# A helical minibinder against a Streptomyces proteinase inhibitor

An arginine stands on one strand of this site, offering a partner both a positive charge and a long stem to lean against. Nonpolar side chains lie to one side of it and proline-bearing loops to the other. The target is an I66 family serine proteinase inhibitor from Streptomyces, or possibly one domain of it.

Target sequence: MSTKQLHIDGKPVAAEKGTLVVGGSAEGARWQIERQPQHGQNAYTITRDGSNEGWVAPDGAGRPITVRPLITTKSLPPHHPNNQLWQISPLDQGGHSITSLANELSAGVGGPDSSGSQPIVLGNGGTSSVVITNA

Starting binder, 89 residues: NNNILSADEEFNQYRRFFKQLMKGMARVEAEMKENPELLPELEEERAILLKYMRGLIKEMERLLKNGDPSPEQRRVLEEMIRRLKEKLQ

Folding the sequences together gives this model.
């Protein structure tokens, strides 16, 4: 199973204090991108390698994407709520858009926080081109 | 449908999901025999699993058509599809 790295504008996508960020002192994270065919043709979870922590869409536009333990039903296979599911689509200029199934808003880069890291926000930050490579 | 995952990666993920589905269905079917008073809830769960099986079949068929799996992967995918279709009858 191949681990992925994600970059926006040449900067690694990582989790910092439970928030998805680009830049600053964050070390590039290793991610598992997994198809969830029970949820449709273009549905993925994105989790930290070796962990059940994954990308979770915020409730409102312009708020940061969080990285926290994914919540599922006890069923086998589990059912994922829509705020843990992502659409990943190629962009004409290269890279991929990443869009929440919960609200169809796209991942974009927000303004820098107090640490200098830029949170990745859902909506109101444009649509970032995410470069996905094998780690 | 995009270039995020190689055929090997998709195959391994679908095989893992197939194993989860078959185990989940076996558990529900056993519970239906053991706990007939829960039949309405168990029938609902079974219906969800059948829906998931149909979805997995579509994705495995897409991989066979578009993903250029190895001959061994092709044989395994076809067998998994056959087993899922038997459950849907």
């Amino acid at each position: 199973m191949s681990t992925k790295q994600l970059h926006i504008d040449g900067k690694p996508v990582a989790a910092e204090k439970g928030t998805l960020v680009v830049g600053g002192s964050a070390e590039g994270a290793r991610w598992q991108i997994e198809r969830q065919p029970q949820h449709g043709q273009n549905a993925y979870t994105i989790t930290r390698d070796g962990s059940n922590e994954g990308w979770v869409a915020p409730d409102g536009a312009g708020r940061p994407i969080t990285v926290r333990p994914l919540i599922t039903t006890k069923s086998l296979p589990p059912h994922h709520p829509n705020n843990q599911l992502w659409q990943i689509s190629p962009l004409d200029q290269g890279g991929h858009s990443i869009t929440s199934l919960a609200n169809e808003l796209s991942a974009g880069v927000g303004g820098p926080d107090s640490s200098g890291s830029q949170p990745i926000v859902l909506g109101n930050g444009g649509t970032s081109s995410v470069v996905i490579t094998n780690a | 449908n995009n270039n995020i995952l190689s055929a090997d990666e998709e195959f391994n993920q679908y095989r893992r999901f197939f194993k989860q589905l078959m185990k989940g269905m076996a558990r529900v079917e056993a519970e239906m025999k053991e706990n007939p008073e829960l039949l309405p809830e168990l029938e609902e769960e079974r219906a969800i699993l059948l829906k998931y099986m149909r979805g997995l079949i579509k994705e495995m068929e897409r991989l066979l058509k578009n993903g250029d799996p190895s001959p061994e992967q092709r044989r395994v995918l076809e067998e998994m599809i056959r087993r899922l279709k038997e459950k849907l009858q």

All structures and binding effects described here are computed, and none is measured.

The arginine is target R35. The binder meets it, and the surface around it, with an N-terminal loop and two helices. Each round mutates the parent, the best design so far, and is judged against it. Mutated positions always belong to the binder.

## Helix 1 and the target's prolines

Round 1 tries F17->V, which basically moves predicted binding nowhere. F17, on helix 1, lies against target P37, Q38 and P77. Valine keeps P37 and Q38 but falls short of P77, so the ring's extra reach seems dispensable here. The parent stays.

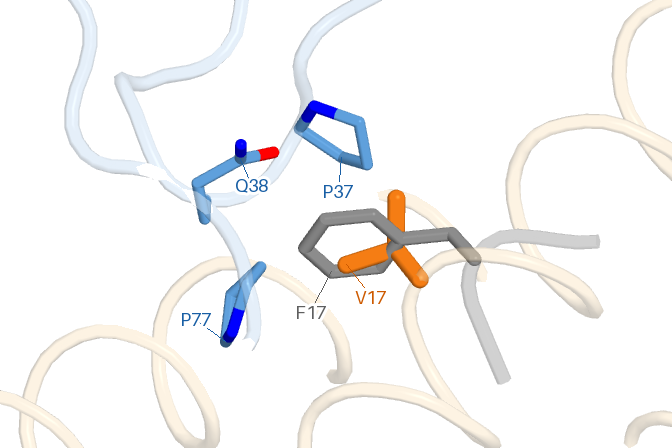
F17->V beside target P37, Q38 and P77, with the old side chain gray, the new one orange and target residues blue. Throughout, dashed lines are the polar contacts of just the one model drawn; only those that persist from model to model count as bonds in the text.

In round 2, the L21->F variant is predicted to bind far worse. Either side chain meets target P77, but with phenylalanine present, binder F17 loses target Q38, Q20 loses target P77, and E9 no longer nestles against target S2. The ring may be too bulky for these surroundings, and it is set aside.

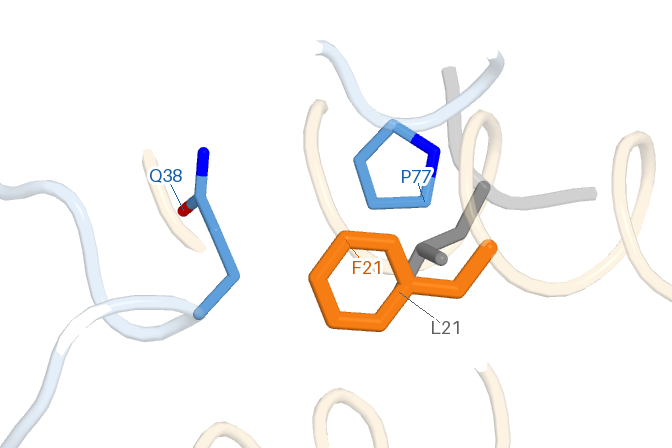
L21->F with target Q38 and P77.

## Around target R35

Round 3 enters L5->E, a large predicted regression. L5, in the N-terminal loop, rests against target R35. Glutamate might seem a natural partner for arginine, yet the variant has no reliably modelled position on the target. What this spot needs is probably leucine's nonpolar shape.

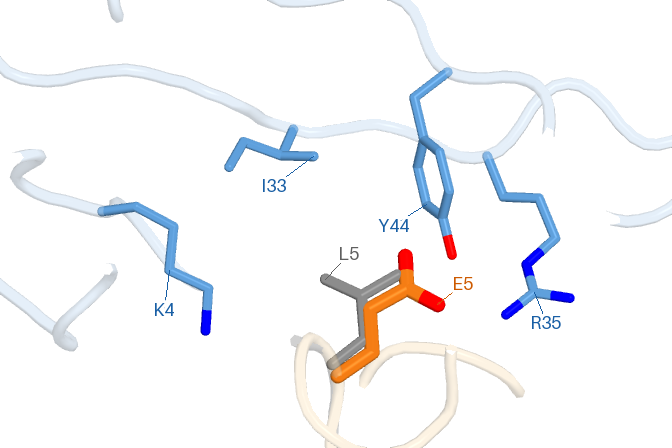
L5->E among target K4, I33, R35 and Y44.

Round 4 combines E10->D/Y52->E and pushes predicted binding upward. On helix 1, the shorter D10 keeps the salt bridge to target R35 and now also lies close against it. On helix 2, E52 retains tyrosine's hydrogen bond to target H79 and contact with Q38, while leaving P77. Binder E59 loses its own salt bridge to the arginine. Neither mutation can be credited separately, and both pass into the new parent.

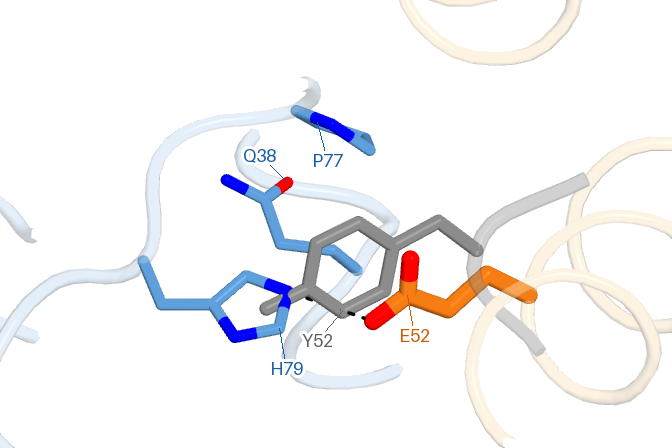
Y52->E with target Q38, P77 and H79.

The L5->I variant of round 5 binds far worse in the prediction. Isoleucine meets target I33 instead of R35, and binder Y14 loses its hydrogen bond to the arginine. Being nonpolar is evidently not enough, and branching next to the backbone may put the bulk in the wrong place. L5 is kept.

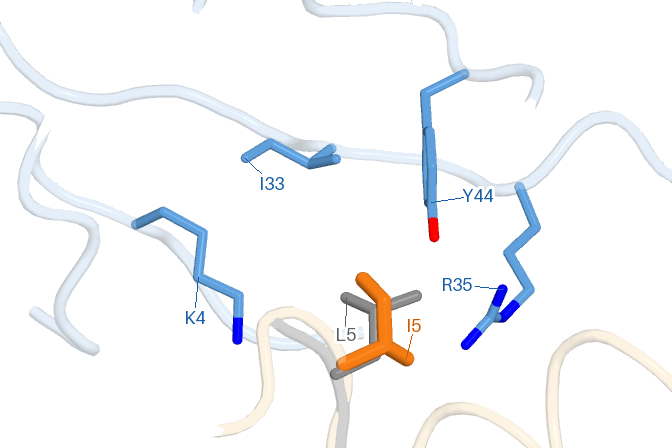
L5->I among target K4, I33, R35 and Y44.

Round 6 brings D10->G/G24->P, and computed binding falls far below the parent's. No dependable complex emerges. Glycine removes the salt bridge to target R35, while proline, at a position that only grazes target L76, is liable to distort helix 1. Either could be responsible.

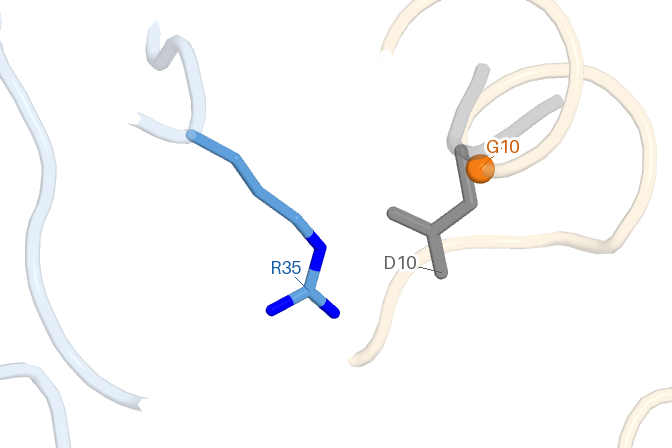
D10->G near target R35, with the variant laid onto the parent's pose.

## The N-terminal loop and helix 1

In round 7, I4->N sends predicted binding sharply downward. I4 sits in a largely nonpolar patch made of target I33, Y44, I88, H96 and I132, and its backbone hydrogen-bonds to target K4. The asparagine variant cannot be placed with confidence, plausibly because a polar amide is costly to bury there.

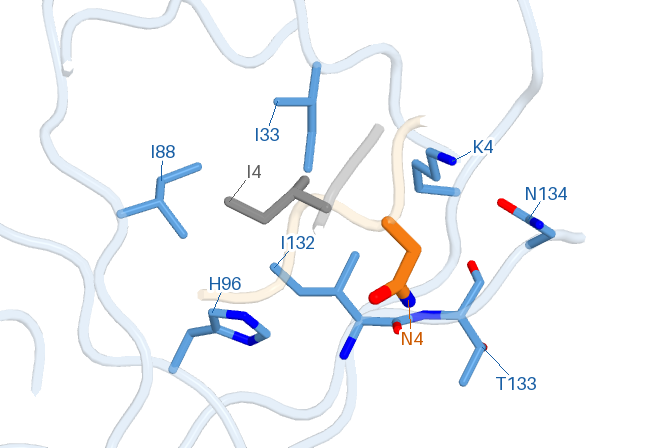
I4->N laid onto the parent's pose, near target K4, I33, I88, H96 and I132.

Round 8's L5->V variant is expected to bind far worse. Valine only skims target I33, R35 and Y44. Binder Y14 again loses its hydrogen bond to target R35, and E9 loses its salt bridge to target K4. As with isoleucine, the inference is that leucine's reach helps seat the neighbouring helix.

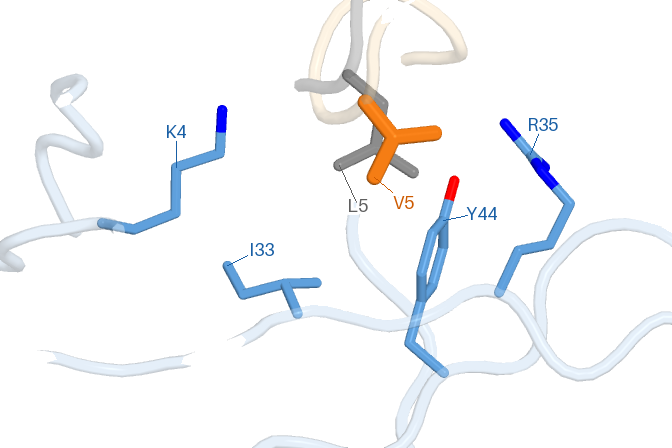
L5->V among target K4, I33, R35 and Y44.

The entry for round 9, E9->Q/F17->I, is a steep predicted step back. Its binding mode is uncertain. Glutamine removes the charge that pairs with target K4, and isoleucine replaces the ring lying on target P37, Q38 and P77. The earlier tolerance of valine at 17 casts suspicion on the lost charge, but this pair cannot settle the matter.

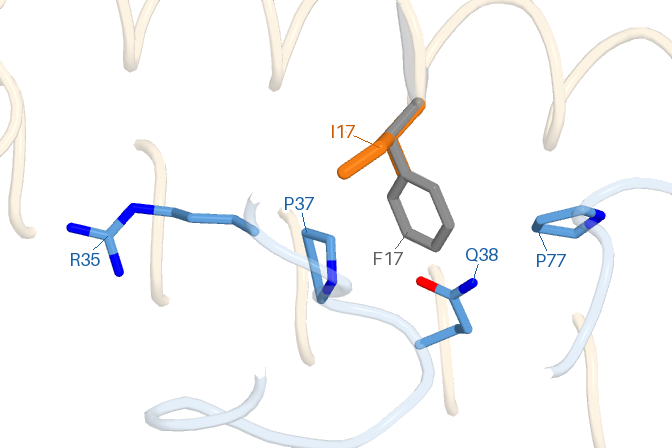
F17->I laid onto the parent's pose, near target R35, P37, Q38 and P77.

## Where the helices meet the target's loops

Round 10 repeats L21->F, which pushes predicted binding upward. F21 meets target P77 as leucine does, but now binder F17 adds contact with target Q36, E52 settles against target H79, and L56 reaches target P37. This parent differs from that of round 2 only by E10->D/Y52->E. Since Y52 also lay against target P77, its replacement may have made room for the ring. F21 joins the parent, a reminder that a mutation's effect depends on its background.

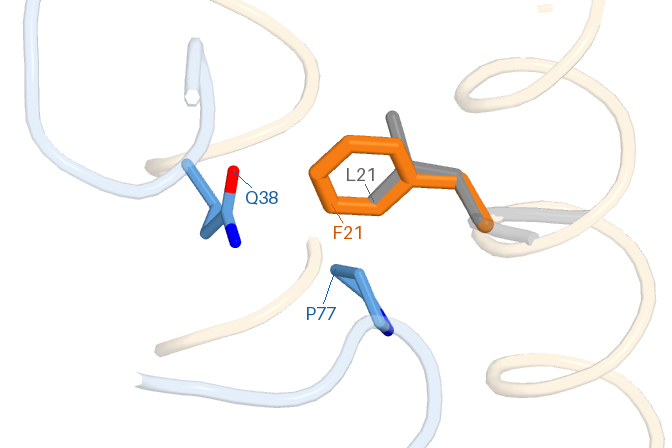
L21->F with target Q38 and P77.

In round 11, the E52->T variant is modelled as binding far worse. Threonine still touches target Q38 but loses all contact with H79, including the hydrogen bond. Tyrosine and glutamate both make that bond, which suggests that the position needs a polar group with enough reach. E52 stays.

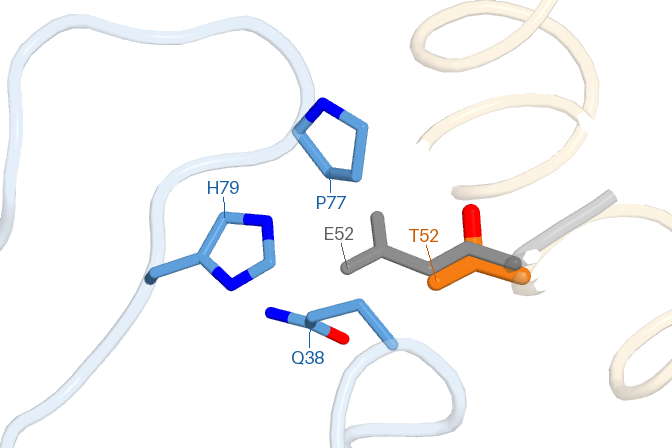
E52->T with target Q38, P77 and H79.

Round 12 enters F17->H/R62->L, with little predicted change. H17 gives up target Q38 and P77, keeps Q36 and P37, and forms hydrogen bonds to target E34 and the R35 backbone. Position 62, on helix 2, only brushes target Q41 with either side chain. New polar bonds may offset lost packing, though the two effects are not separated. Neither mutation is carried forward.

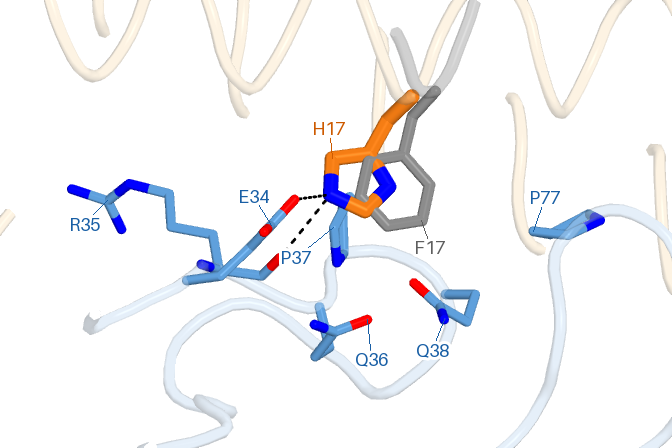
F17->H with target E34, R35, Q36, P37, Q38 and P77.

In round 13, L5->Q/L56->T drives predicted binding far down. Polar side chains replace the leucines against target R35 and P37, and no convincing arrangement is found. The sensitivity of position 5 could account for this, leaving the effect of T56 unknown.

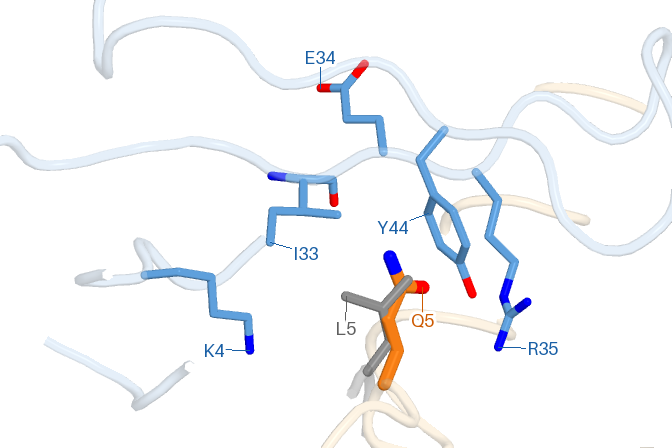
L5->Q laid onto the parent's pose, near target K4, I33, E34, R35 and Y44.

## Polar side chains across the interface

Round 14's R16->K variant is predicted to bind better. R16, on helix 1, forms a salt bridge with target E34, whereas lysine makes no lasting contact with the target. Meanwhile binder L5 gains target Y44, Q13 closes against target R35, and Y14 gains target P37, although D10 and F17 each lose some packing. Releasing the bridge may let the helix settle more favorably, but the contacts do not establish this. K16 is carried forward.

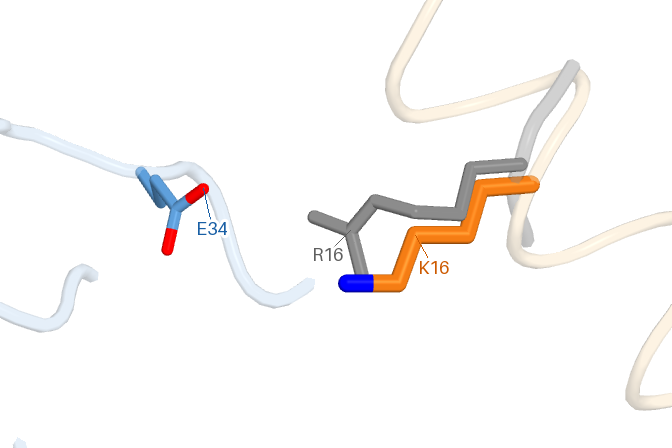
R16->K beside target E34.

Round 15 enters E59->Q and comes out level with the parent in the prediction. This helix 2 residue keeps its contact with target Q41. As glutamine it also touches target P37 and hydrogen-bonds to the backbone of P37 and G40, as an amide donor can. These additions bring no net gain, and E59 stays.

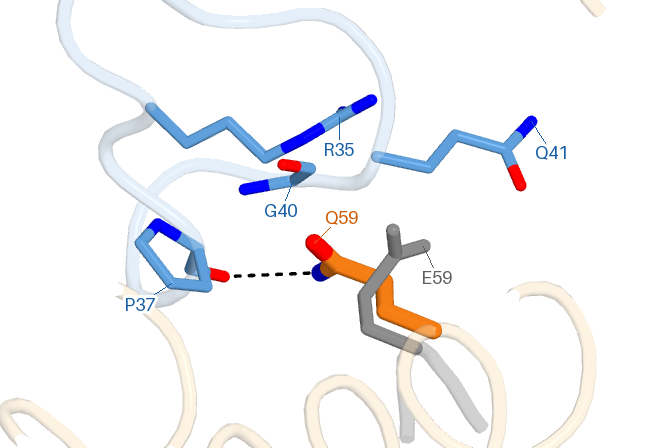
E59->Q with target R35, P37, G40 and Q41.

In round 16, K23->I basically leaves predicted binding where it is. Lysine, on helix 1, only grazes target L76. Isoleucine makes fuller contact, and binder Q20 reaches L76 too. The pairing suits a leucine but is perhaps too peripheral to count, and it is not adopted.

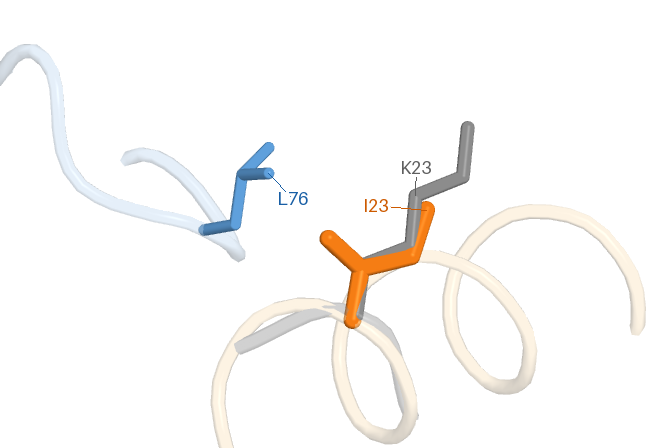
K23->I beside target L76.

The N3->S variant of round 17 is expected to bind about as well as the parent. Neither side chain at this loop position engages the target consistently, which fits the result. Binder F21 picks up target Q38, and the parent stands.

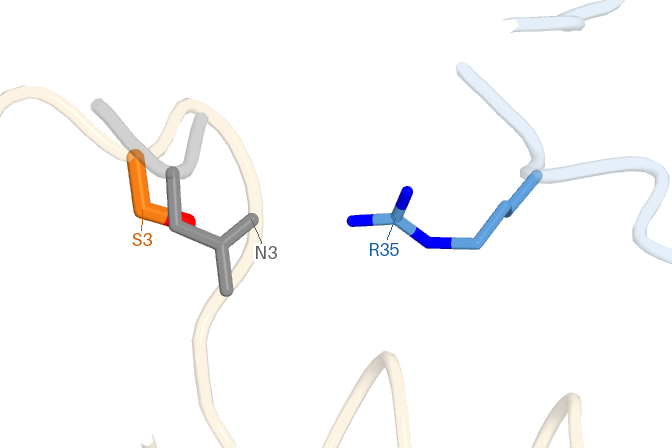
N3->S with target R35.

## The target's N-terminus and the nonpolar patch

Round 18 enters E9->F, a large predicted regression. E9 hydrogen-bonds to the side chain and backbone of target S2 and forms a salt bridge with K4. Phenylalanine can do none of this, and the variant finds no trustworthy fit. Together with round 9, this points to a need for the carboxylate, though the ring's bulk may also matter.

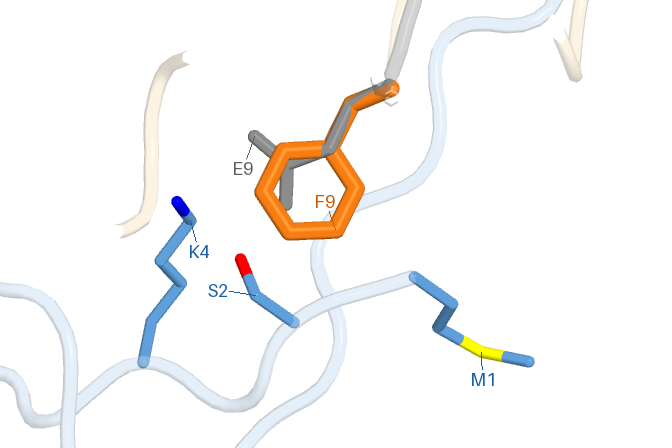
E9->F laid onto the parent's pose, near target M1, S2 and K4.

In round 19, I4->P moves predicted binding essentially nowhere. Proline keeps contact with target Y44 and I88 while losing H96. Set beside asparagine, it suggests that nonpolar character matters more than exact shape at this loop position. I4 is retained.

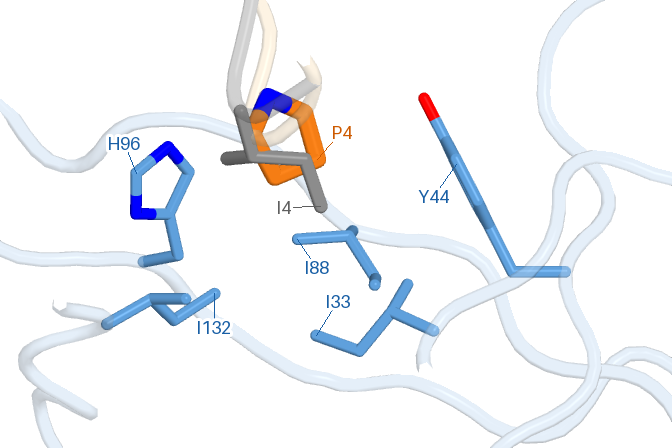
I4->P with target I33, Y44, I88, H96 and I132.

## The whole interface

The best design is the parent from round 14, carrying E10->D/R16->K/L21->F/Y52->E. It is predicted to bind far better than the starting design, with a confidently modelled interface.

Final binder: NNNILSADEDFNQYRKFFKQFMKGMARVEAEMKENPELLPELEEERAILLKEMRGLIKEMERLLKNGDPSPEQRRVLEEMIRRLKEKLQ

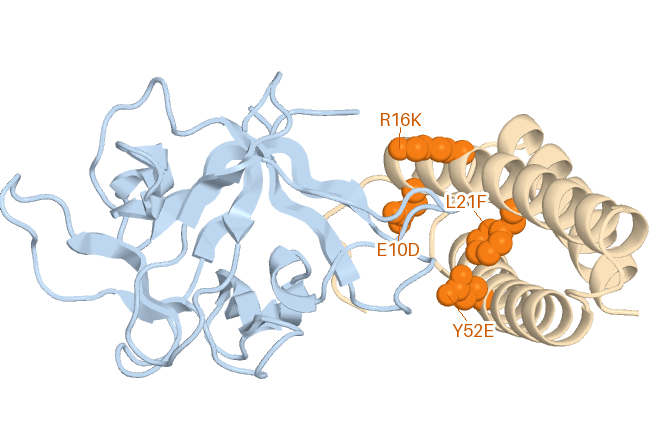
The final complex, with the target pale blue, the binder pale orange and side chains that differ from the start as orange spheres.

The predictions favor a binder that surrounds target R35 with leucine at 5, an acid at 10, and hydrogen bonds from Q13 and Y14, although the last two are never mutated. On one flank, they favor a nonpolar residue at 4 against target Y44 and I88, and glutamate at 9 for target S2 and K4. On the other, they favor a long hydrogen-bonding side chain at 52 for target H79, and phenylalanine at 21 against target P77, though only in the D10/E52 background.

Lysine is preferred to arginine at 16, despite giving up the salt bridge to target E34. Positions 3, 17, 23, 59 and 62 show some latitude, and extra contacts at 23 or 59 bring no predicted gain. The changes to avoid are polar or beta-branched replacements for L5, a polar amide at 4, loss of the acid at 9, a short side chain at 52, and the pairing of glycine at 10 with proline at 24 in helix 1.